Designing a minibinder against GrdX

The target is the GrdX protein from Bacillota, or possibly one domain of it: MIITNNDMVYNKYKDEYCVEFYDCSIKEVMIKVRDRIHEGYKMLTHPLSSSIKPNESLYKSIMISDDKTVLDYNSLLIIENGIITCDKFNKIKYNIVYTDRIIEDFKLIDLTVLESALNRV

The starting binder has 69 residues: QKMSFAELLQEFKKEIKGIKDPDEGAEEIAKEFYEEKKDYLSPEELAIFEDALVDIFLALHSPSFLLIN

Structure prediction before any mutation:
């Protein structure tokens, strides 16, 4: 199952995967994933990118398990740190101009990162 | 002939697919591809391009990106 705010991911994968699309912030995507972790879903991909920071890109896709079981405490610790990191970086002003072209490029980056994870599961 | 941003990301992904050593040389590999391809991109796309390549490399190869044990 994929939780995302990226419409490119939704439009491409909605017929192959369970894709939940929300028109929301990166932090809100992470909060939705945290709610699913409390329901017993396991987080399968890391919520933070290594190089692109959460206040630079506007888009995030996170893969979680299709089945729910017991609360996965490792998923919970990682997503809580992701949310804290969003708050930390949201206090930093960046000089990115979000033109339509740059927005599309950030959507393409998120899609490509997700696709790399799909090939590894 | 001009390559789009989308085509460059897919070319990079194809070139790095055979690399099995996670995290080793991600930044150097991304920088080499960036220097080879930078003339295809606008200045504002260049600002995000190298970081995007690092993230794609790590998503493909790093054990820290997949949370499967």
């Amino acid at each position: 199952m994929i939780i995302t705010n990226n419409d490119m991911v939704y439009n491409k994968y909605k017929d192959e995967y369970c894709v939940e699309f929300y028109d929301c912030s990166i932090k809100e995507v992470m909060i939705k994933v945290r709610d699913r972790i409390h329901e017993g879903y396991k987080m399968l991909t890391h919520p933070l990118s290594s190089s692109i920071k959460p206040n630079e890109s506007l888009y995030k896709s996170i893969m979680i398990s299709d089945d729910k079981t017991v609360l996965d405490y490792n998923s919970l610790l990682i997503i809580e740190n992701g949310i804290i990191t969003c708050d930390k970086f949201n206090k930093i002003k960046y000089n990115i101009v979000y033109t339509d072209r740059i927005i599309e490029d950030f959507k393409l980056i998120d899609l490509t990162v997700l696709e790399s994870a799909l090939n590894r599961v | 002939q001009k390559m789009s941003f989308a085509e460059l990301l897919q070319e990079f992904k194809k070139e790095i697919k055979g690399i099995k050593d996670p995290d080793e040389g991600a930044e150097e590999i991304a920088k080499e591809f960036y220097e080879e391809k930078k003339d295809y991109l606008s200045p504002e796309e260049l600002a995000i391009f190298e970081d995007a390549l690092v993230d794609i490399f790590l998503a493909l190869h790093s054990p820290s990106f997949l949370l499967i044990n």

The site on GrdX combines a helical surface, R101 to R120, with a loop, M43 to K53. The helical surface mixes hydrophobic residues (F106, L108, I109, V113) with charged ones (D105, E115, R120), while the loop offers serines and backbone groups for hydrogen bonding. The binder meets the site with helices 1 and 3 and its C-terminal tail.

All structures and binding effects described here are computed predictions, not laboratory measurements. Each mutant is made from the working design, the best so far, and compared with it. Substitutions are always in the binder.

What does I48→A do in helix 3? It is predicted to be strongly deleterious. Alanine still touches target F106, but probably fills the space less well than isoleucine. Elsewhere, binder K13 loses its salt bridge to target E115. The starting sequence remains the working design.

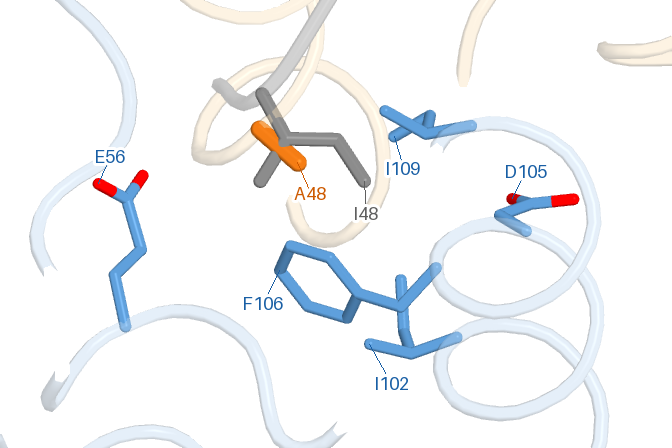
I48→A near target I102, F106 and I109, with the old side chain gray, the new one orange and target residues blue. The close-ups each come from a single predicted structure, whose polar contacts are dashed; the text follows the consensus of the predictions, so the two can differ.

How does A59→T, further along that helix, fare? The prediction is strongly deleterious. Threonine trades alanine's contact with target V113 for a hydrogen bond to target S116, and binder F65 loses its contacts with target T45, H46 and V113. The branched side chain may unsettle the tail.

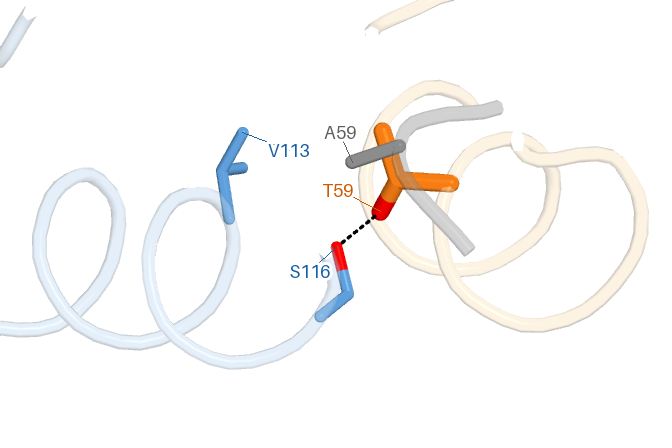
A59→T beside target V113 and S116.

What about A59→R? Arginine is also predicted to be highly deleterious, and the binder cannot be placed reliably. A long, positive side chain plausibly fits badly where alanine rests against target V113, close to the positive target R120.

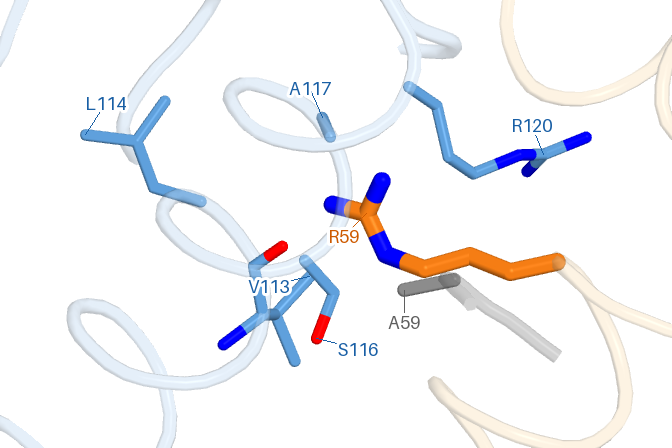
A59→R overlaid on the earlier pose, near target V113, S116 and R120.

What follows from L60→K, one residue on? This mutant is predicted to be severely deleterious. Leucine lies against target S116, with its backbone hydrogen-bonded to target R120. Lysine might repel that arginine, although there is no dependable pose to show it.

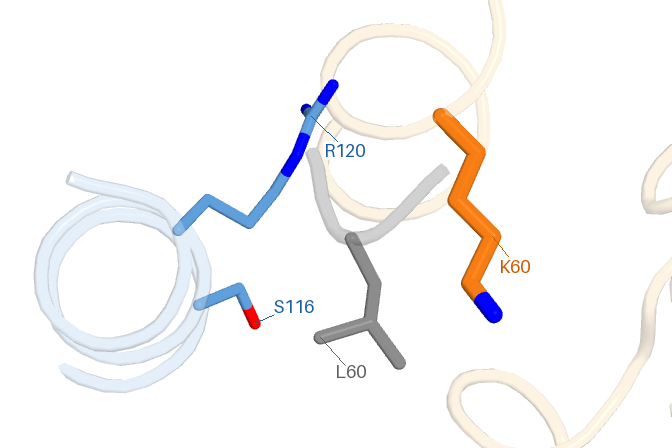
L60→K overlaid on the earlier pose, with target S116 and R120.

How does F5→R/A52→W/L66→Q turn out? Strongly deleterious is the prediction, with the binder's position uncertain. Binder F5 in helix 1 and A52 in helix 3 both cover target I109, while L66 in the tail meets target A117 and R120. Added charge, bulk or polarity could each disturb this packing.

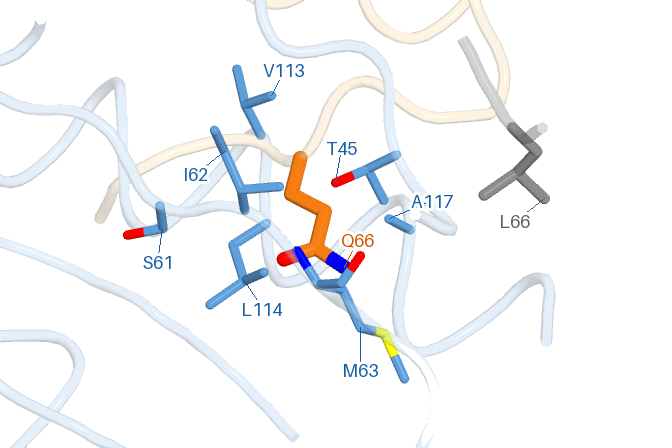
L66→Q overlaid on the earlier pose, near target T45, V113 and A117.

What happens with F5→V/L9→F/I48→F? The combination is predicted to be deleterious. Binder F48 spreads from target F106 onto I102, D105 and I109, binder F9 keeps leucine's partners, and binder V5 no longer reaches target I109. Wider contact at one position does not ensure a better design overall.

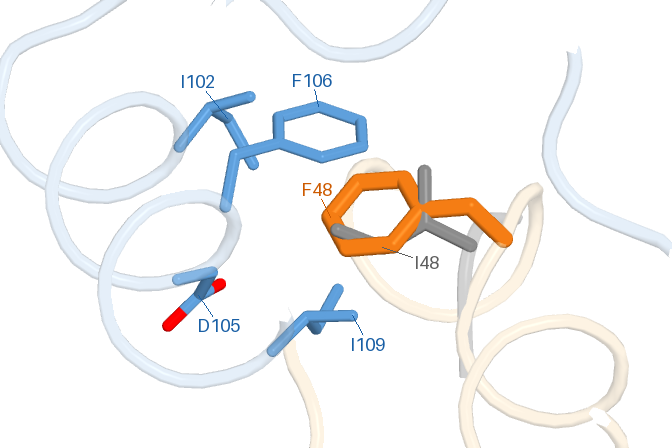
I48→F among target I102, D105, F106 and I109.

And K13→Y/D55→N/I56→L? It is predicted to be strongly deleterious and yields no trustworthy pose. Tyrosine cannot keep lysine's salt bridge to target E115. In helix 3, asparagine removes the charge from a side chain bonded to the backbone of target S50, S51 and I52, and leucine changes the shape facing target T112. Any of these could contribute.

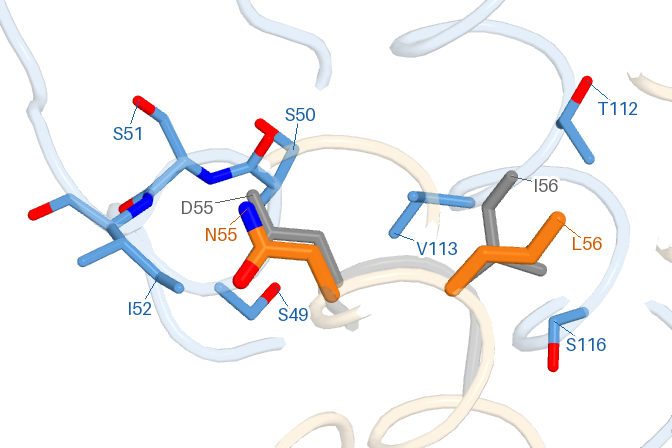
D55→N/I56→L with target S49 to I52, T112 and V113.

What does I56→L do alone? Even this conservative substitution is predicted to be highly deleterious. Leucine touches target V113 as well as T112, but the binder shifts and loses contacts with target I109, E115 and S116. Isoleucine's branching seems to matter for seating the helices.

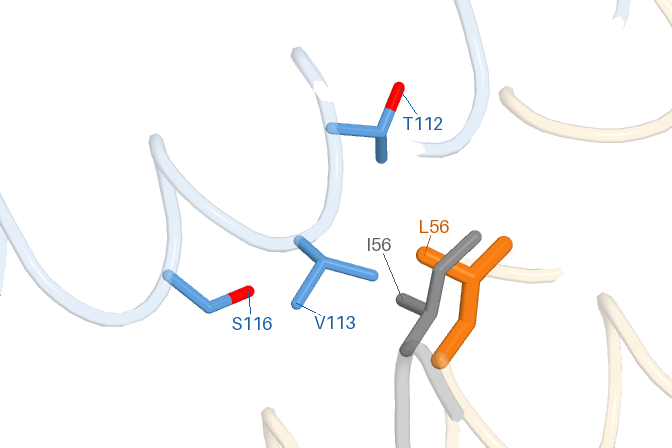
I56→L beside target T112, V113 and S116.

Where does A59→L/S62→K/L67→H lead? The predicted effect is strongly deleterious, and the arrangement of the complex is uncertain. Binder L67 normally nestles among target M43, L44, T45, H46 and I78, a partly hydrophobic patch that may suit histidine less well. Extra bulk at binder position 59 is another candidate cause.

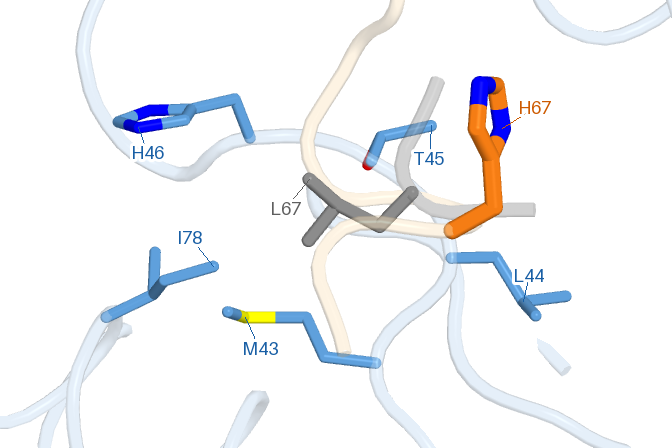
L67→H overlaid on the earlier pose, with target M43 to H46 and I78.

How does helix 1 respond to A6→E? The substitution is predicted to be severely deleterious. Alanine sits against target L108, a nonpolar partner with nothing to offer a carboxylate. That mismatch is a likely reason, though the mutant has no reliable pose.

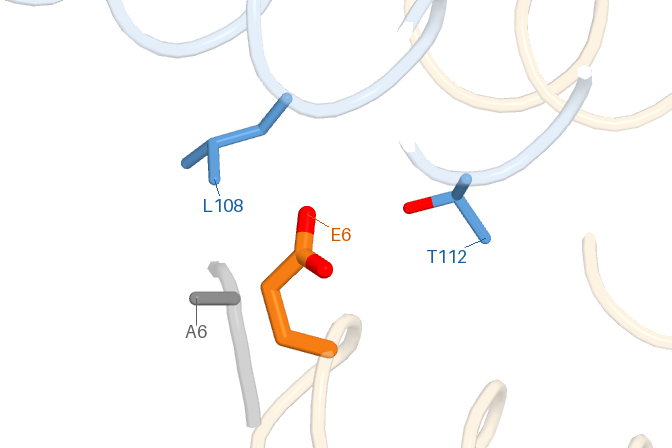
A6→E overlaid on the earlier pose, near target L108 and T112.

What comes of V54→Y/A59→N/H61→D, all in helix 3? Together they are predicted to be strongly deleterious, leaving the binder's placement unresolved. The original residues touch target S51, V113 and, faintly, R120, respectively. Position 59 grows again, but its share of the effect cannot be separated.

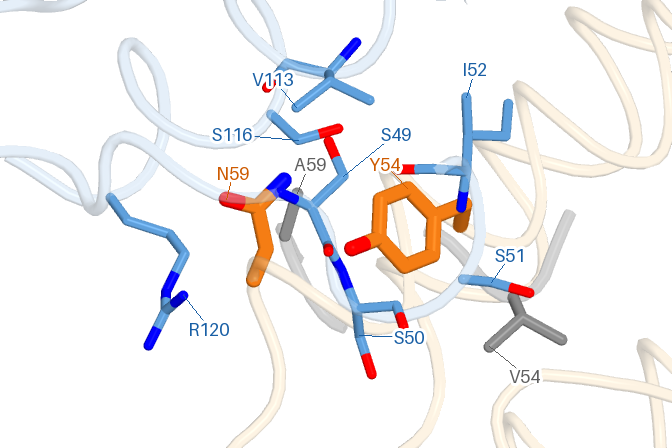
V54→Y/A59→N overlaid on the earlier pose, near target S51, V113 and R120.

How does D23→E/L66→V/I68→H fare? It is predicted to be beneficial and becomes the working design. Valine keeps leucine's contacts with target A117 and R120 and adds the hydrophobic target V121, while binder D55 now touches target S49. Neither E23 in binder helix 2 nor H68 in the tail contacts the target consistently. Valine is a tempting explanation, but no mutant isolates it.

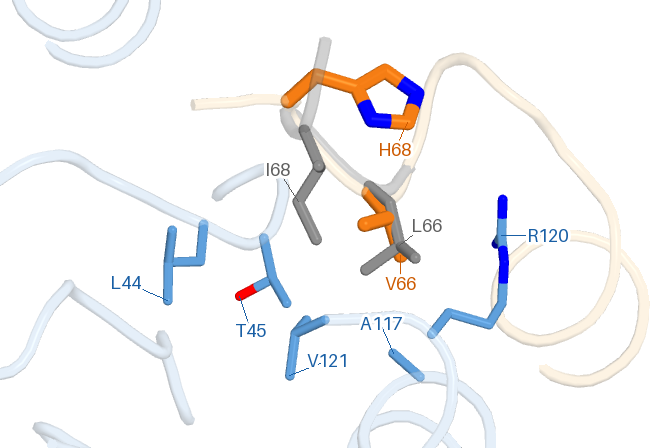
L66→V/I68→H with target L44, A117, R120 and V121.

What does H61→E do to this new design? The prediction is strongly deleterious. Both side chains only graze target R120, so the opposite charges produce no salt bridge. Binder D55 loses its contact with target S49 and its hydrogen bond to target S50, but these changes hardly explain so large an effect.

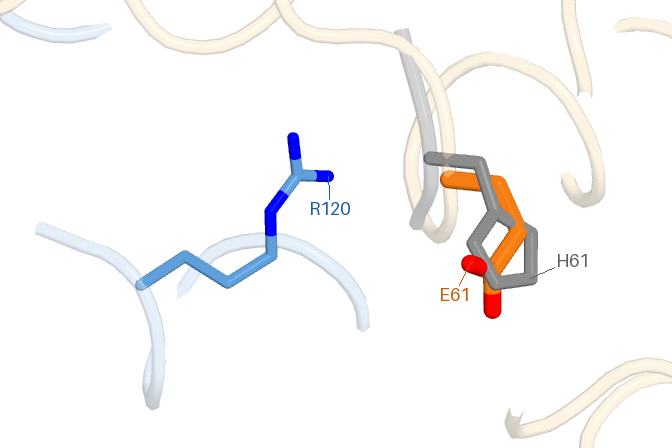
H61→E beside target R120.

What about F5→H/E45→Q/A52→M? This mutant is predicted to be highly deleterious, with no well-defined pose. Glutamine removes a negative charge near target D105, but also the salt bridge to target R101. The other two substitutions alter the residues covering target I109, so several causes are possible.

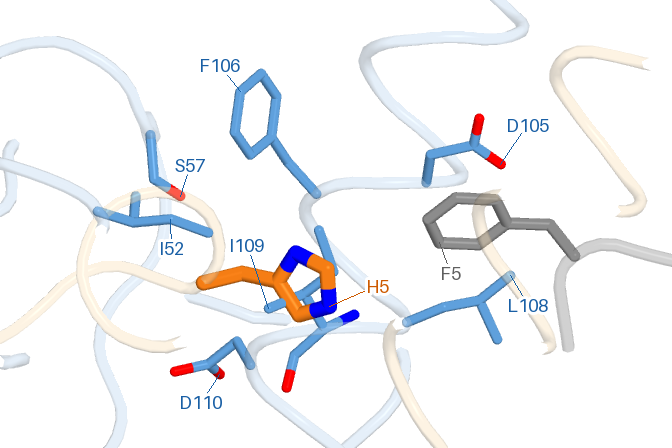
F5→H overlaid on the earlier pose, near target D105, F106 and I109.

What is the effect of D55→Q? Glutamine is predicted to be beneficial and joins the working design. It gives up aspartate's hydrogen bonds to the backbone of target S50, S51 and I52 and forms one to target S49. Binder D51 gains a hydrogen bond to target S51 and no longer lies near the like-charged target E56. A longer, uncharged side chain may let the helix sit more comfortably against this loop.

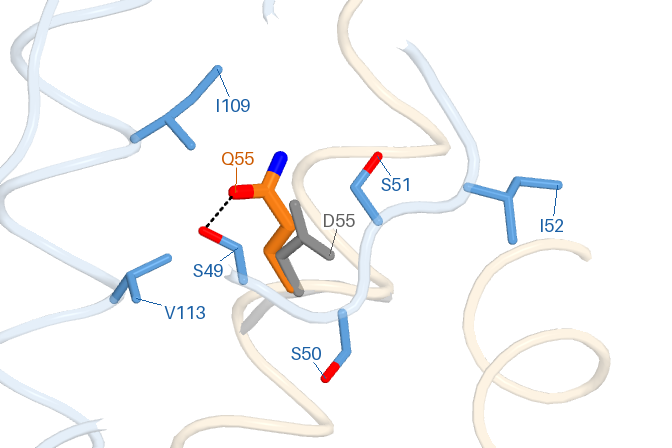
D55→Q with target S49 to I52, I109 and V113.

How does L58→I in helix 3 compare? It is predicted to be neutral and is not carried forward. Isoleucine turns a glancing contact with target S50 into a steady one, while binder F65 loses touch with target V113. The two changes may offset each other.

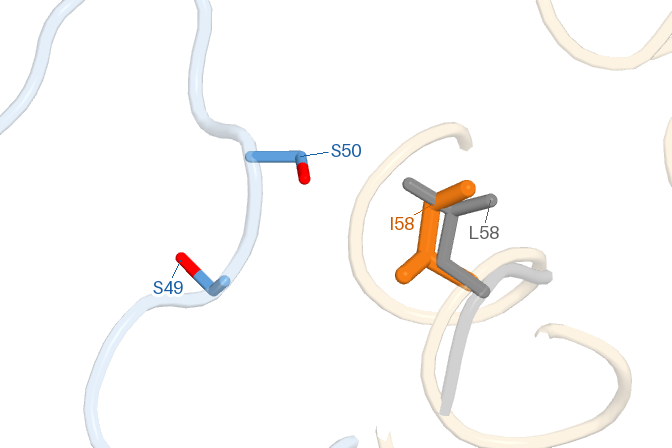
L58→I beside target S49 and S50.

What happens with K13→Y/E44→R/L67→Q? A strongly deleterious effect is predicted, and no reliable pose emerges. The mutant removes the salt-bridge partner of target E115, reverses a charge beside target I102, and offers a polar amide to the patch around target M43 and I78. Which matters most is unknown.

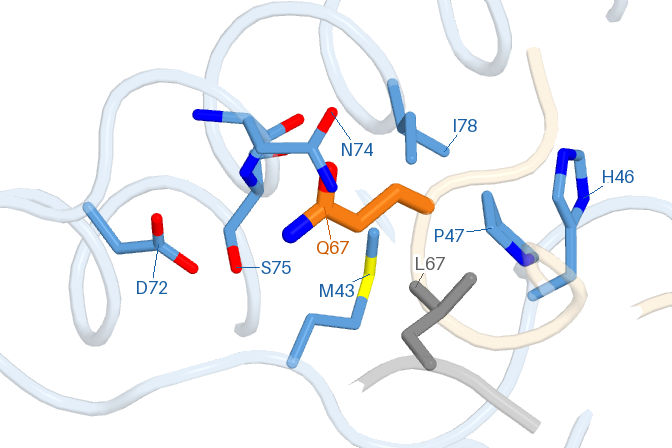
L67→Q overlaid on the earlier pose, near target M43, H46 and I78.

How does A59→T/S62→W/F65→A turn out? It is predicted to be severely deleterious. Binder F65 lies against target T45, H46, V113 and A117, whereas alanine makes no lasting contact, and binder position 62 loses its backbone hydrogen bond to target R120. Losing the ring probably matters, but threonine, here touching target V113, S116 and A117, is already unfavorable alone in the starting design.

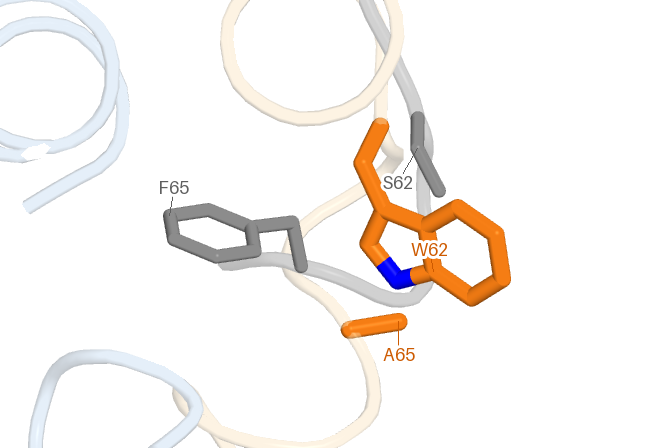
F65→A/S62→W, with the earlier binder overlaid on the new pose.

The best design carries D23→E/D55→Q/L66→V/I68→H. It is predicted to be far better than the start, and its interface is modelled with confidence.

Its sequence is: QKMSFAELLQEFKKEIKGIKDPEEGAEEIAKEFYEEKKDYLSPEELAIFEDALVQIFLALHSPSFVLHN

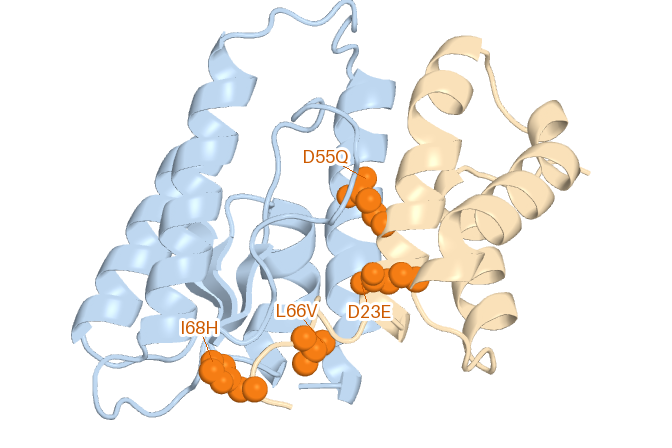
The final complex, with the target pale blue, the binder pale orange and side chains that differ from the start as orange spheres.

Against the helical surface of GrdX, the predictions favor a closely fitted nonpolar face: binder F5, L9, I48, A52 and I56 over target F106, L108, I109 and T112. They prefer isoleucine at binder positions 48 and 56, alanine at 6 and 59, leucine at 60 and histidine at 61. The best design also keeps binder K13 paired with target E115, though that lysine is never changed alone.

At the target's serine-rich loop, the predictions favor glutamine over aspartate at binder position 55. The favored tail has aromatic F65 and aliphatic V66 and L67, with backbone hydrogen bonds to target H46 and L44, although the evidence there comes from combined substitutions. The changes to avoid in the binder are enlarging position 59, shrinking 48, altering the branching at 56, placing negative charge at 6 or 61 or positive charge at 60, and probably stripping the tail of its hydrophobic side chains.